The starting design was a 70-residue minibinder that laid two helices against a largely helical site on its target, a PCRF domain-containing protein from Nitrospirota. All structures and binding effects described here were computed, not measured.

Target sequence: MDNEDSNVRQLIGEITALVTALPPALERRAAEIEANGKDSDMVDKLMKGADVMRDSGHVYVTWARHYAGLSEGNTEDINEAEFSV

Starting binder: PSKLLRELIFLRDQAEATINDIIAKAKSGEVEIVEEPSESPGIISVEDLKKMIEFANALSDTIDVLEKDQ

Co-folded model of the target and the binder:
Amino acid sequence: MDNEDSNVRQLIGEITALVTALPPALERRAAEIEANGKDSDMVDKLMKGADVMRDSGHVYVTWARHYAGLSEGNTEDINEAEFSV
Amino acid sequence: PSKLLRELIFLRDQAEATINDIIAKAKSGEVEIVEEPSESPGIISVEDLKKMIEFANALSDTIDVLEKDQ
């Protein structure tokens, strides 16, 4: 049952969507800055940020879901306690 | 602030909260931090924790960059 988890589930969904959408959004912003002939240092920093977020974003989402108790029933503490009642 | 900047700030705040929660659970024994990757619930590798910290740092740096662009 997900009686008190609906707010957490919605939050995890929002986080997941952002982790997916932000790296390409940053790359698009960097492309706009570069096209305007602006600061190449800013372009480099945005592209690096996108790369780091892409590499590490899935790790963060996985652990956020895990500790929010929304995993597919593999969380020992939550499943055993809830079902024993 | 722009939509992109607001989304970055929101995600940065959430990532920091998650990292702090993991550290608190590691201190209480609900999470174990280990050297090697594991598929076991309640276990996080040092590498994965570092990646989450890198993620939060990248968000902070990107926020700083975009705030100067405004």

On the binder's first helix, Leu4, Leu8, Phe10 and Leu11 met a mostly aliphatic stretch of the target. On the second, Phe55 lay against target Met53, Ser56, Gly57 and Tyr60, while Asp69 formed salt bridges with target Arg29 and Lys38.

The first variant was D21N+M52F+L66F. Binder Asp21 had grazed target Tyr67, Met52 had rested on Tyr60 and Trp63, and Leu66 on Leu46. The combination was predicted to weaken binding. Phe66 additionally reached target Leu26, Arg29 and Met42, but Asp69 lost its salt bridge to Arg29, suggesting that the ring disturbed this pairing.

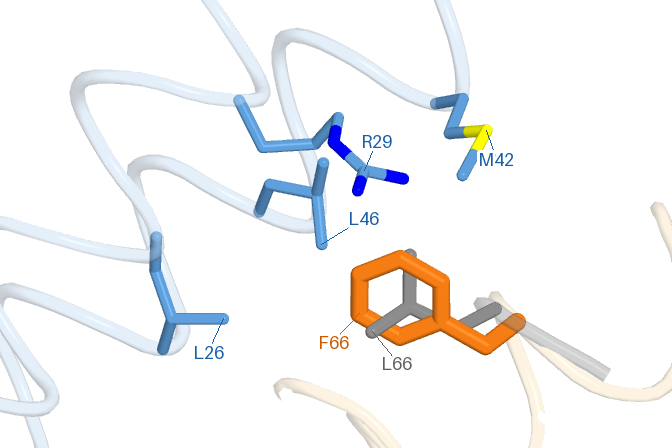
L66F beside target Leu26, Arg29, Met42 and Leu46, with the old side chain gray, the new one orange and target residues blue. Only one of the repeated predictions is pictured each time, with dashes for its possible hydrogen bonds; the discussion ignores those that don't recur across predictions.

L8M+K51R+D69E changed the salt-bridging Asp69, along with Leu8, on target Leu22 and Met53, and Lys51, on target Val59. Predicted binding stayed about the same, and the starting design was retained. Met8 added target Leu26, and Arg51 hydrogen-bonded to the backbone of target Asp55. Glu69 kept the Arg29 bridge but not that to Lys38, so gains and losses may have cancelled.

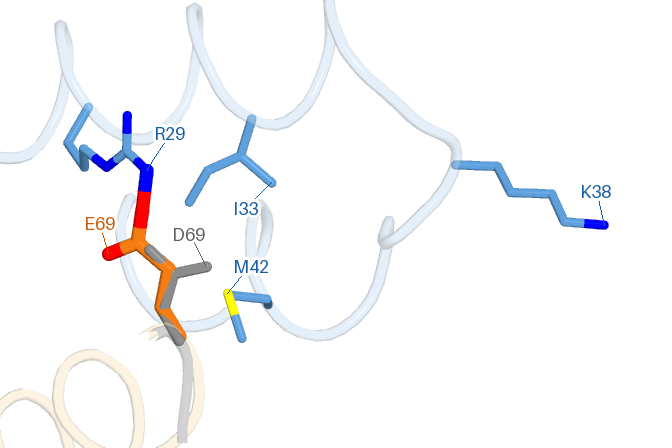
D69E among target Arg29, Ile33, Lys38 and Met42.

In D21Q+D48H+A58E, the old residues had bordered target Tyr67, Val59 and Val52, respectively. The modelled interface was no better or worse. Glu58 gained a salt bridge to target Lys48 and a hydrogen bond to the Gly49 backbone, which perhaps only repaid the cost of taking polar groups out of water.

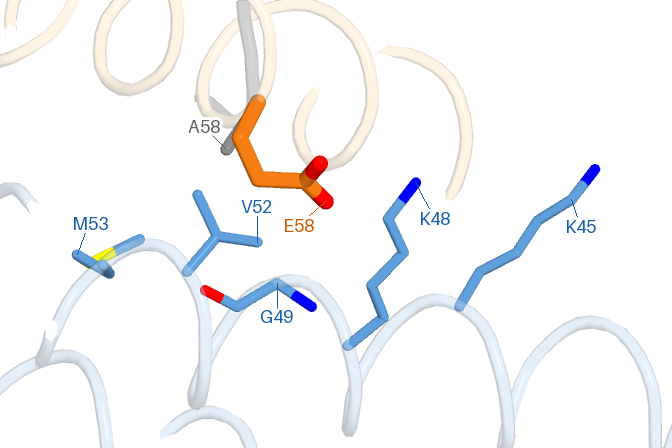
A58E near target Lys48, Gly49 and Val52.

L11W+V65I+L66F altered binder Leu11, which sat against target Ile15, Leu18 and Val19, and two neighbours of target Leu46. The modelled interface deteriorated sharply. Trp11 leaned toward target Leu11 and Glu14 and left Val19, while binder Leu4 and Glu7 lost contacts. The bulky indole may have displaced the first helix, although Phe66 could have contributed.

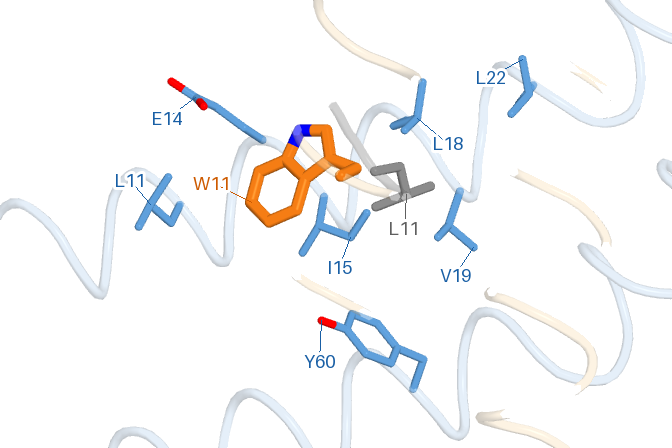
L11W with target Leu11, Glu14, Ile15, Leu18 and Val19.

Next came E16V+D21E+S60I. Binder Glu16 and Ser60 had no stable partners, and Asp21 only brushed target Tyr67. These replacements were predicted to strengthen binding, and the variant became the running best. The longer Glu21 settled against Tyr67, a plausible source of the gain, though Val16 and Ile60 could have helped without direct contact.

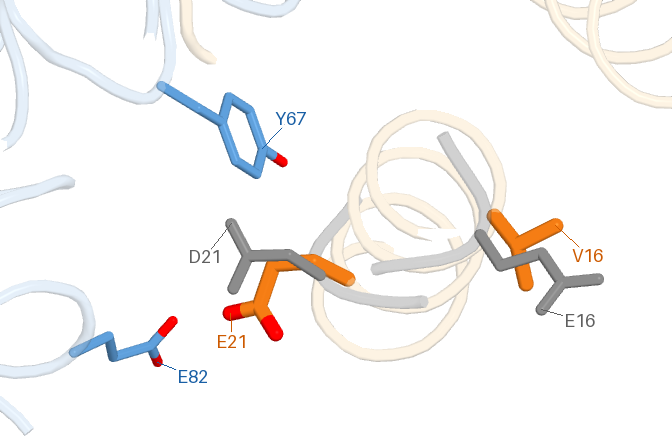
D21E and E16V with target Tyr67 and Glu82.

On that background, T18Q+E39D+P41L replaced Thr18, which touched target Tyr60, and two loop residues, the unengaged Glu39 and Pro41 beside target His66. The set was predicted to impair binding. Gln18 added target Ala64 and Leu41 kept His66, but binder Asp48 lost a hydrogen bond to target Trp63, possibly outweighing the added contact.

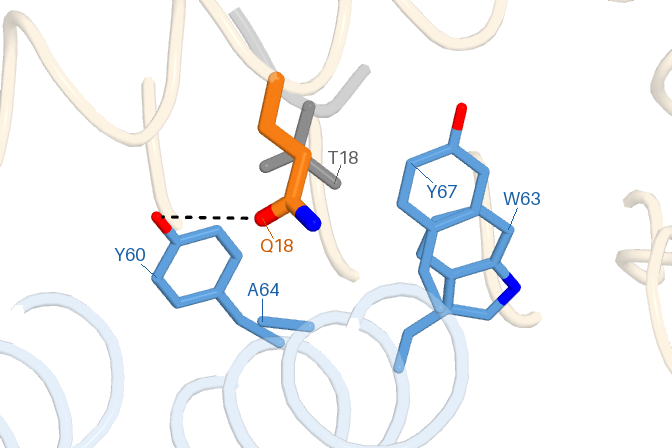
T18Q beside target Tyr60, Trp63, Ala64 and Tyr67.

L4A+I44V+L59M involved Leu4, against target Leu26 and Arg29, Ile44, on a strand beside target Trp63, and Leu59, on target Met53. Predicted binding weakened greatly. Val44 held its contact, but Ala4 merely skimmed target Leu22, and binder positions 8, 58, 59 and 62 all lost Met53. Uncovering this hydrophobic surface probably caused much of the loss.

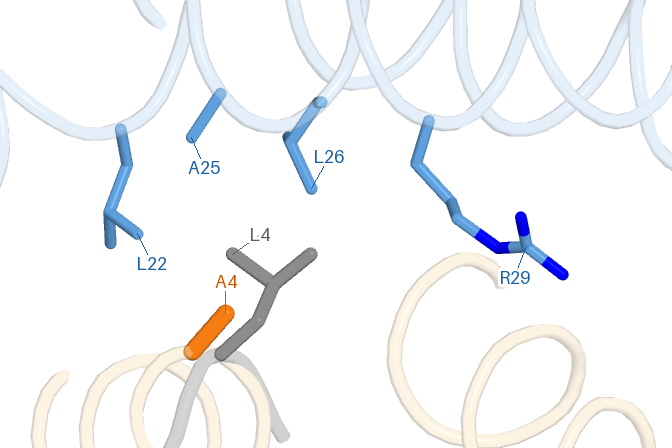
L4A near target Leu22, Ala25, Leu26 and Arg29.

A15G+F55H+D69H changed two residues flanking target Tyr60, plus the aspartate paired with target Arg29 and Lys38. Here the modelled interface deteriorated. Gly15 made a backbone hydrogen bond to Tyr60, but the more polar His55 no longer touched target Gly57, and His69 formed no salt bridge. Either loss could have mattered.

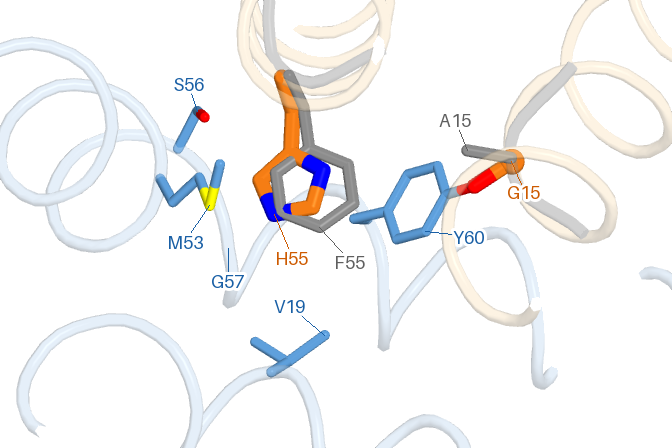
F55H and A15G with target Met53, Ser56, Gly57 and Tyr60.

Before F10M+I43L+K51H, binder Phe10 covered target Leu11 and Leu18, Ile43 grazed Trp63, and Lys51 lay along Val59. The variant was predicted to weaken binding. Leu43 and His51 kept similar contacts, whereas Met10 scarcely reached Leu18 and Glu21 slipped off target Tyr67. A broad ring may cover those leucines better than a flexible chain.

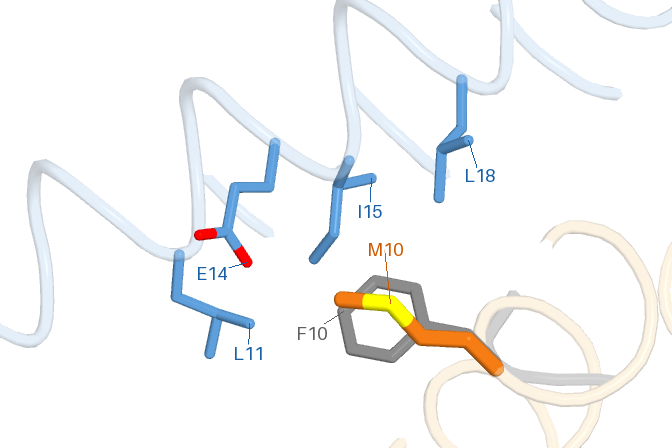
F10M facing target Leu11, Glu14, Ile15 and Leu18.

M52I+T62V+V65T lay along the second helix, where Met52 touched target Val59, Tyr60 and Trp63, Thr62 touched Leu26 and Met53, and Val65 touched Met42, Lys45 and Leu46. The modelled interface improved, making this the running best. Ile52 kept the aromatic partners, Thr65 kept its predecessor's contacts, and Val62 met target Leu26, Leu46 and Gly49. Exchanging a hydroxyl for a methyl at position 62 plausibly suited that nonpolar patch, although this replacement was never tested alone.

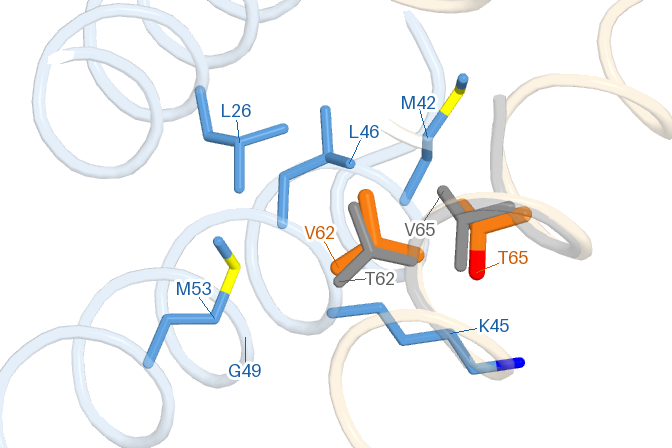
T62V and V65T with target Leu26, Met42, Lys45, Leu46 and Gly49.

L4M+A15N+F55I then replaced Leu4, beside target Leu26 and Arg29, and Ala15 and Phe55, both against target Tyr60. It was predicted to impair binding severely. The binder could not be placed reliably, so its new contacts were unknown. Losing the phenyl ring while crowding Tyr60 with an amide was one possible cause.

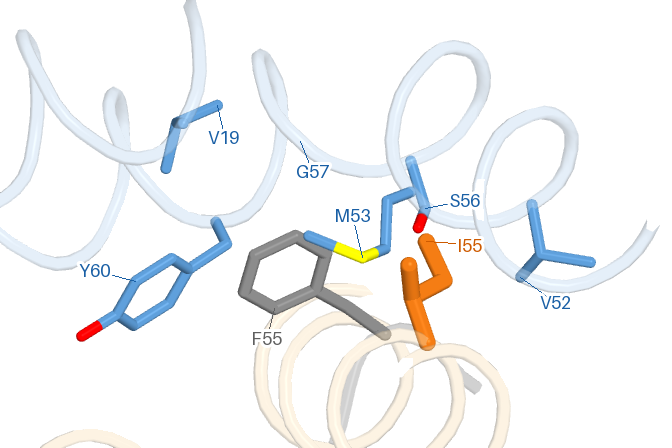
F55I laid onto the earlier design's pose, near target Met53, Ser56, Gly57 and Tyr60.

With L8I+T18G+E21N, the affected residues were Leu8, on target Leu22 and Leu26, Thr18, on target Tyr60, and Glu21, now only brushing target Tyr67. Predicted binding weakened. Ile8 added target Met53 and Asn21 leaned on Tyr67, but Gly18 had no lasting contact. Glycine may have both left a gap and loosened the helix.

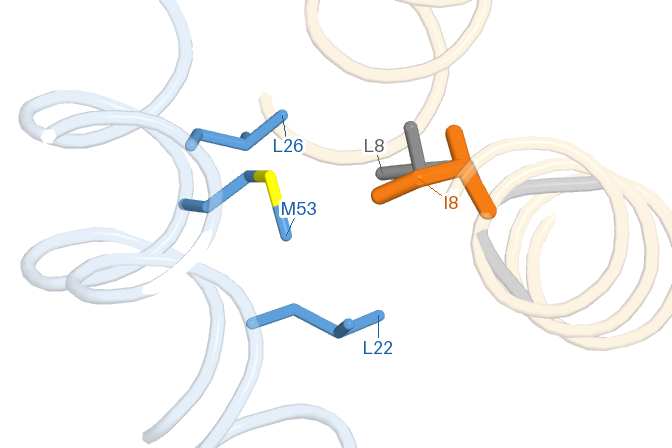
L8I among target Leu22, Leu26 and Met53.

T18W+E21Y+K51D revisited those neighbours of target Tyr60 and Tyr67 and reversed the charge beside target Val59. The modelled interface deteriorated markedly. Trp18 spread across target Tyr60, Trp63 and Tyr67, and Tyr21 met Tyr67, yet binder Lys25 lost Tyr67 and binder Leu11 lost Val19. The large rings may have made their contacts at the expense of the existing fit.

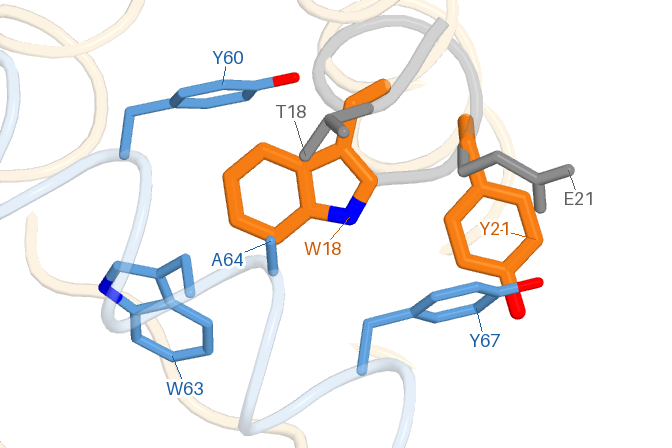
T18W and E21Y beside target Tyr60, Trp63 and Tyr67.

L11R+K51R+F55Y exchanged binder Leu11, amid target Ile15, Leu18 and Val19, Lys51, on target Val59, and Phe55, over target Gly57 and its neighbours. This was predicted to weaken binding drastically, and no trustworthy arrangement emerged. Since Arg51 had been tolerated earlier, the likelier causes were a charge at position 11 or a hydroxyl at 55 in largely nonpolar surroundings.

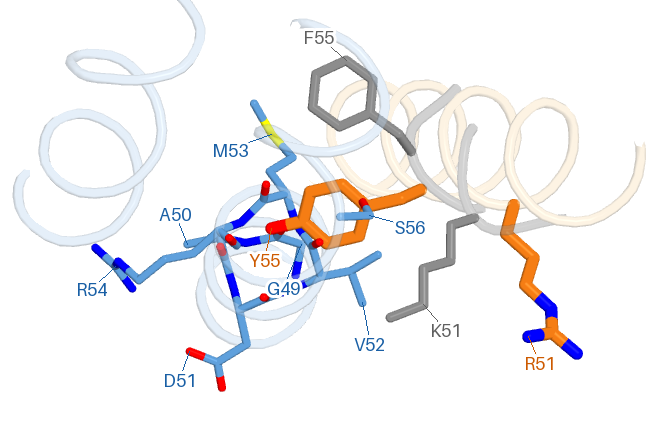
F55Y and K51R laid onto the earlier design's pose, with target Val52, Met53 and Ser56.

In A17G+I23R+E54A, neither Ala17 nor Ile23 had engaged the target, and Glu54 had only skimmed target Val52. The trio was predicted to improve binding and was carried forward. Gly17 and Arg23 found no stable partner, and Ala54 remained marginal. Elsewhere, Thr18 gained target Trp63 and Gln14 lost a backbone hydrogen bond to target Tyr60. These contacts did not readily explain the gain.

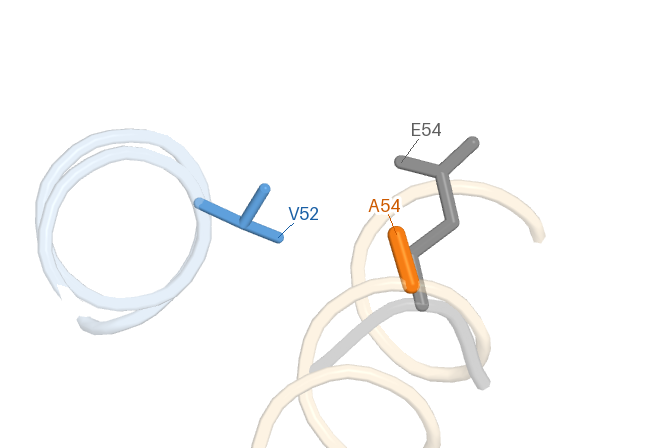
E54A next to target Val52.

V46I+V62T+D69E changed the unengaged Val46, together with Val62, on target Leu26 and Leu46, and Asp69, paired with target Arg29. Predicted binding was heavily impaired, with no dependable placement of the binder. Thr62 and Glu69 had each been compatible with earlier modelled complexes, so the cause may have been Ile46 or the combination in this background.

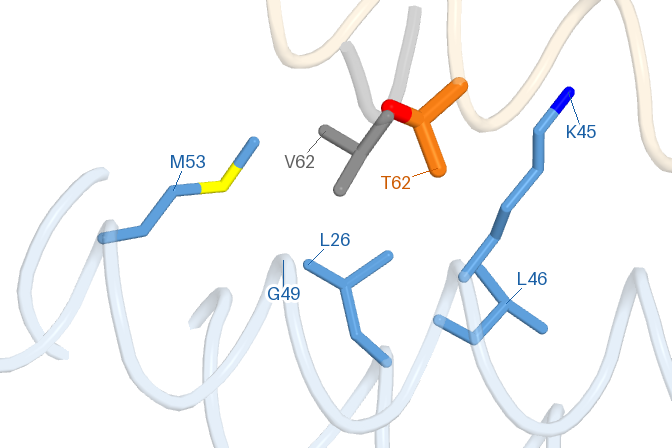
V62T with target Leu26, Leu46, Gly49 and Met53.

L8A+E21H+S40G replaced Leu8, against target Leu22 and Leu26, Glu21, against target Tyr67, and Ser40, a loop residue grazing target Trp63. Predicted binding was essentially unchanged, and the running best stood. His21 hydrogen-bonded to Tyr67, perhaps offsetting the packing surrendered by the small Ala8.

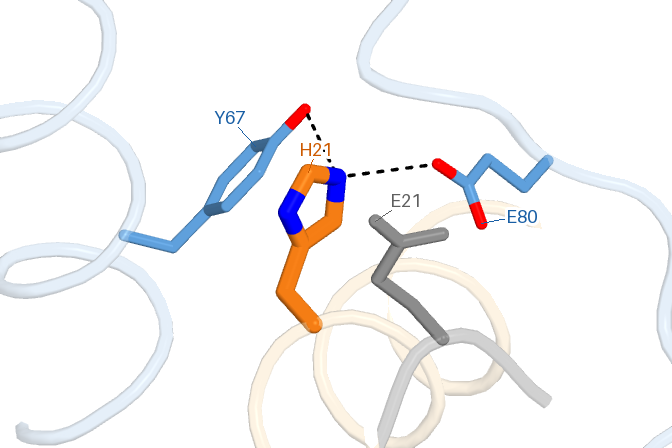
E21H with target Tyr67 and Glu80.

L8K+K51L+A54L altered the same Leu8, plus Lys51, on target Ser56 and Val59, and Ala54, at the edge of target Val52. The variant was predicted to weaken binding greatly, and its position on the target was uncertain. A lysine among leucines may have cost more than a mere loss of bulk, though the other replacements could not be excluded.

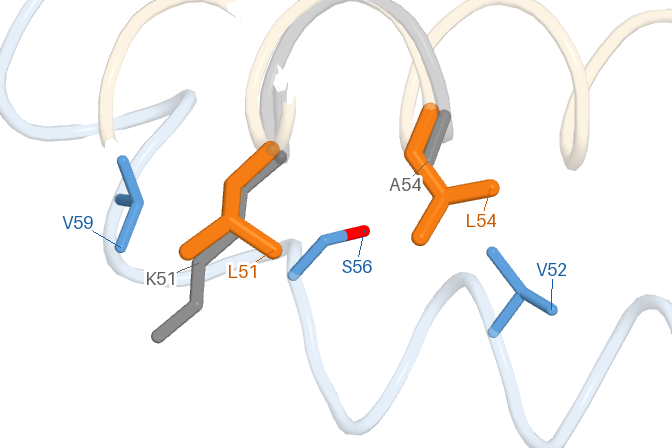
K51L and A54L laid onto the earlier design's pose, beside target Val52, Ser56 and Val59.

I19V+A26I+K50R changed three helical residues that had lacked any consistent target contact. The modelled interface improved, and the replacements were kept. The target's C-terminal stretch now lay against the binder: Val19 met target Ile78 and Phe83, Ile26 met Phe83, and Arg50 brushed Glu80 and Val85. Binder Asn57 and Ile60 also engaged this stretch, so an additional, partly hydrophobic surface probably accounted for the gain.

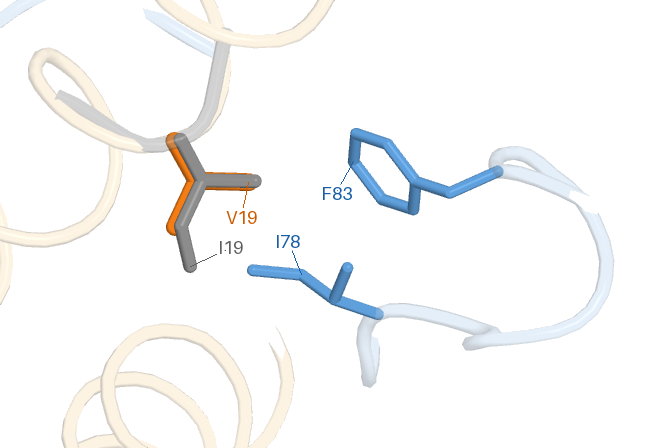
I19V with target Ile78 and Phe83, the old binder laid onto the new pose.

That variant was the best overall, predicted to bind far more strongly than the start. It combined E16V+D21E+S60I, M52I+T62V+V65T, A17G+I23R+E54A and I19V+A26I+K50R. Some earlier replacements now had partners, with Val16 touching target Gly73 and Arg23 forming a salt bridge to target Glu82.

Final binder: PSKLLRELIFLRDQAVGTVNEIRAKIKSGEVEIVEEPSESPGIISVEDLRKIIAFANALIDVIDTLEKDQ

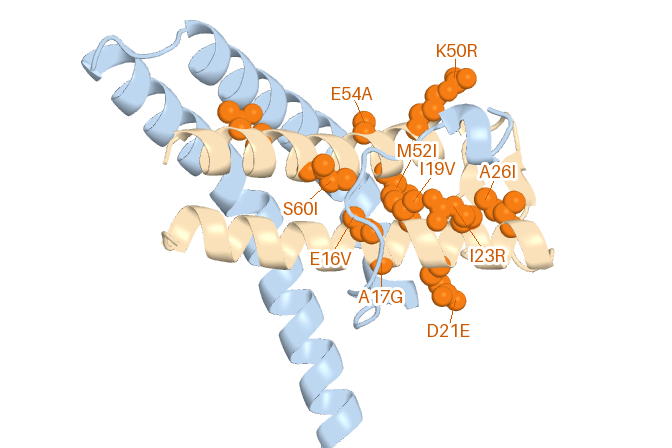
The final complex, with the target pale blue, the binder pale orange and side chains that differ from the start as orange spheres.

Because replacements always came in groups, preferences at single positions remained inferences. The predictions favored a closely fitted hydrophobic core: binder Leu4, Phe10 and Leu11 along the target helix spanning Leu11 to Arg29, Phe55 over target Gly57 and Tyr60, and Leu59 on target Met53. They also favored Ile52 against the target's aromatic rings and Val62 between target Leu26 and Leu46, alongside Thr65. Binder position 8 accepted nonpolar side chains of varied size.

Around that core, the predictions favored a modest threonine at 18, a side chain reaching target Tyr67 from 21, an acid at 69 facing target Arg29, and aliphatic residues at 19 and 26 for target Ile78 and Phe83. They disfavored variants carrying positive charge at 8 or 11, tryptophan at 11 or 18, phenylalanine at 66, or substitutes for Leu4 or Phe55. Extra polar bonds or bulk brought no predicted benefit when established packing was given up in exchange.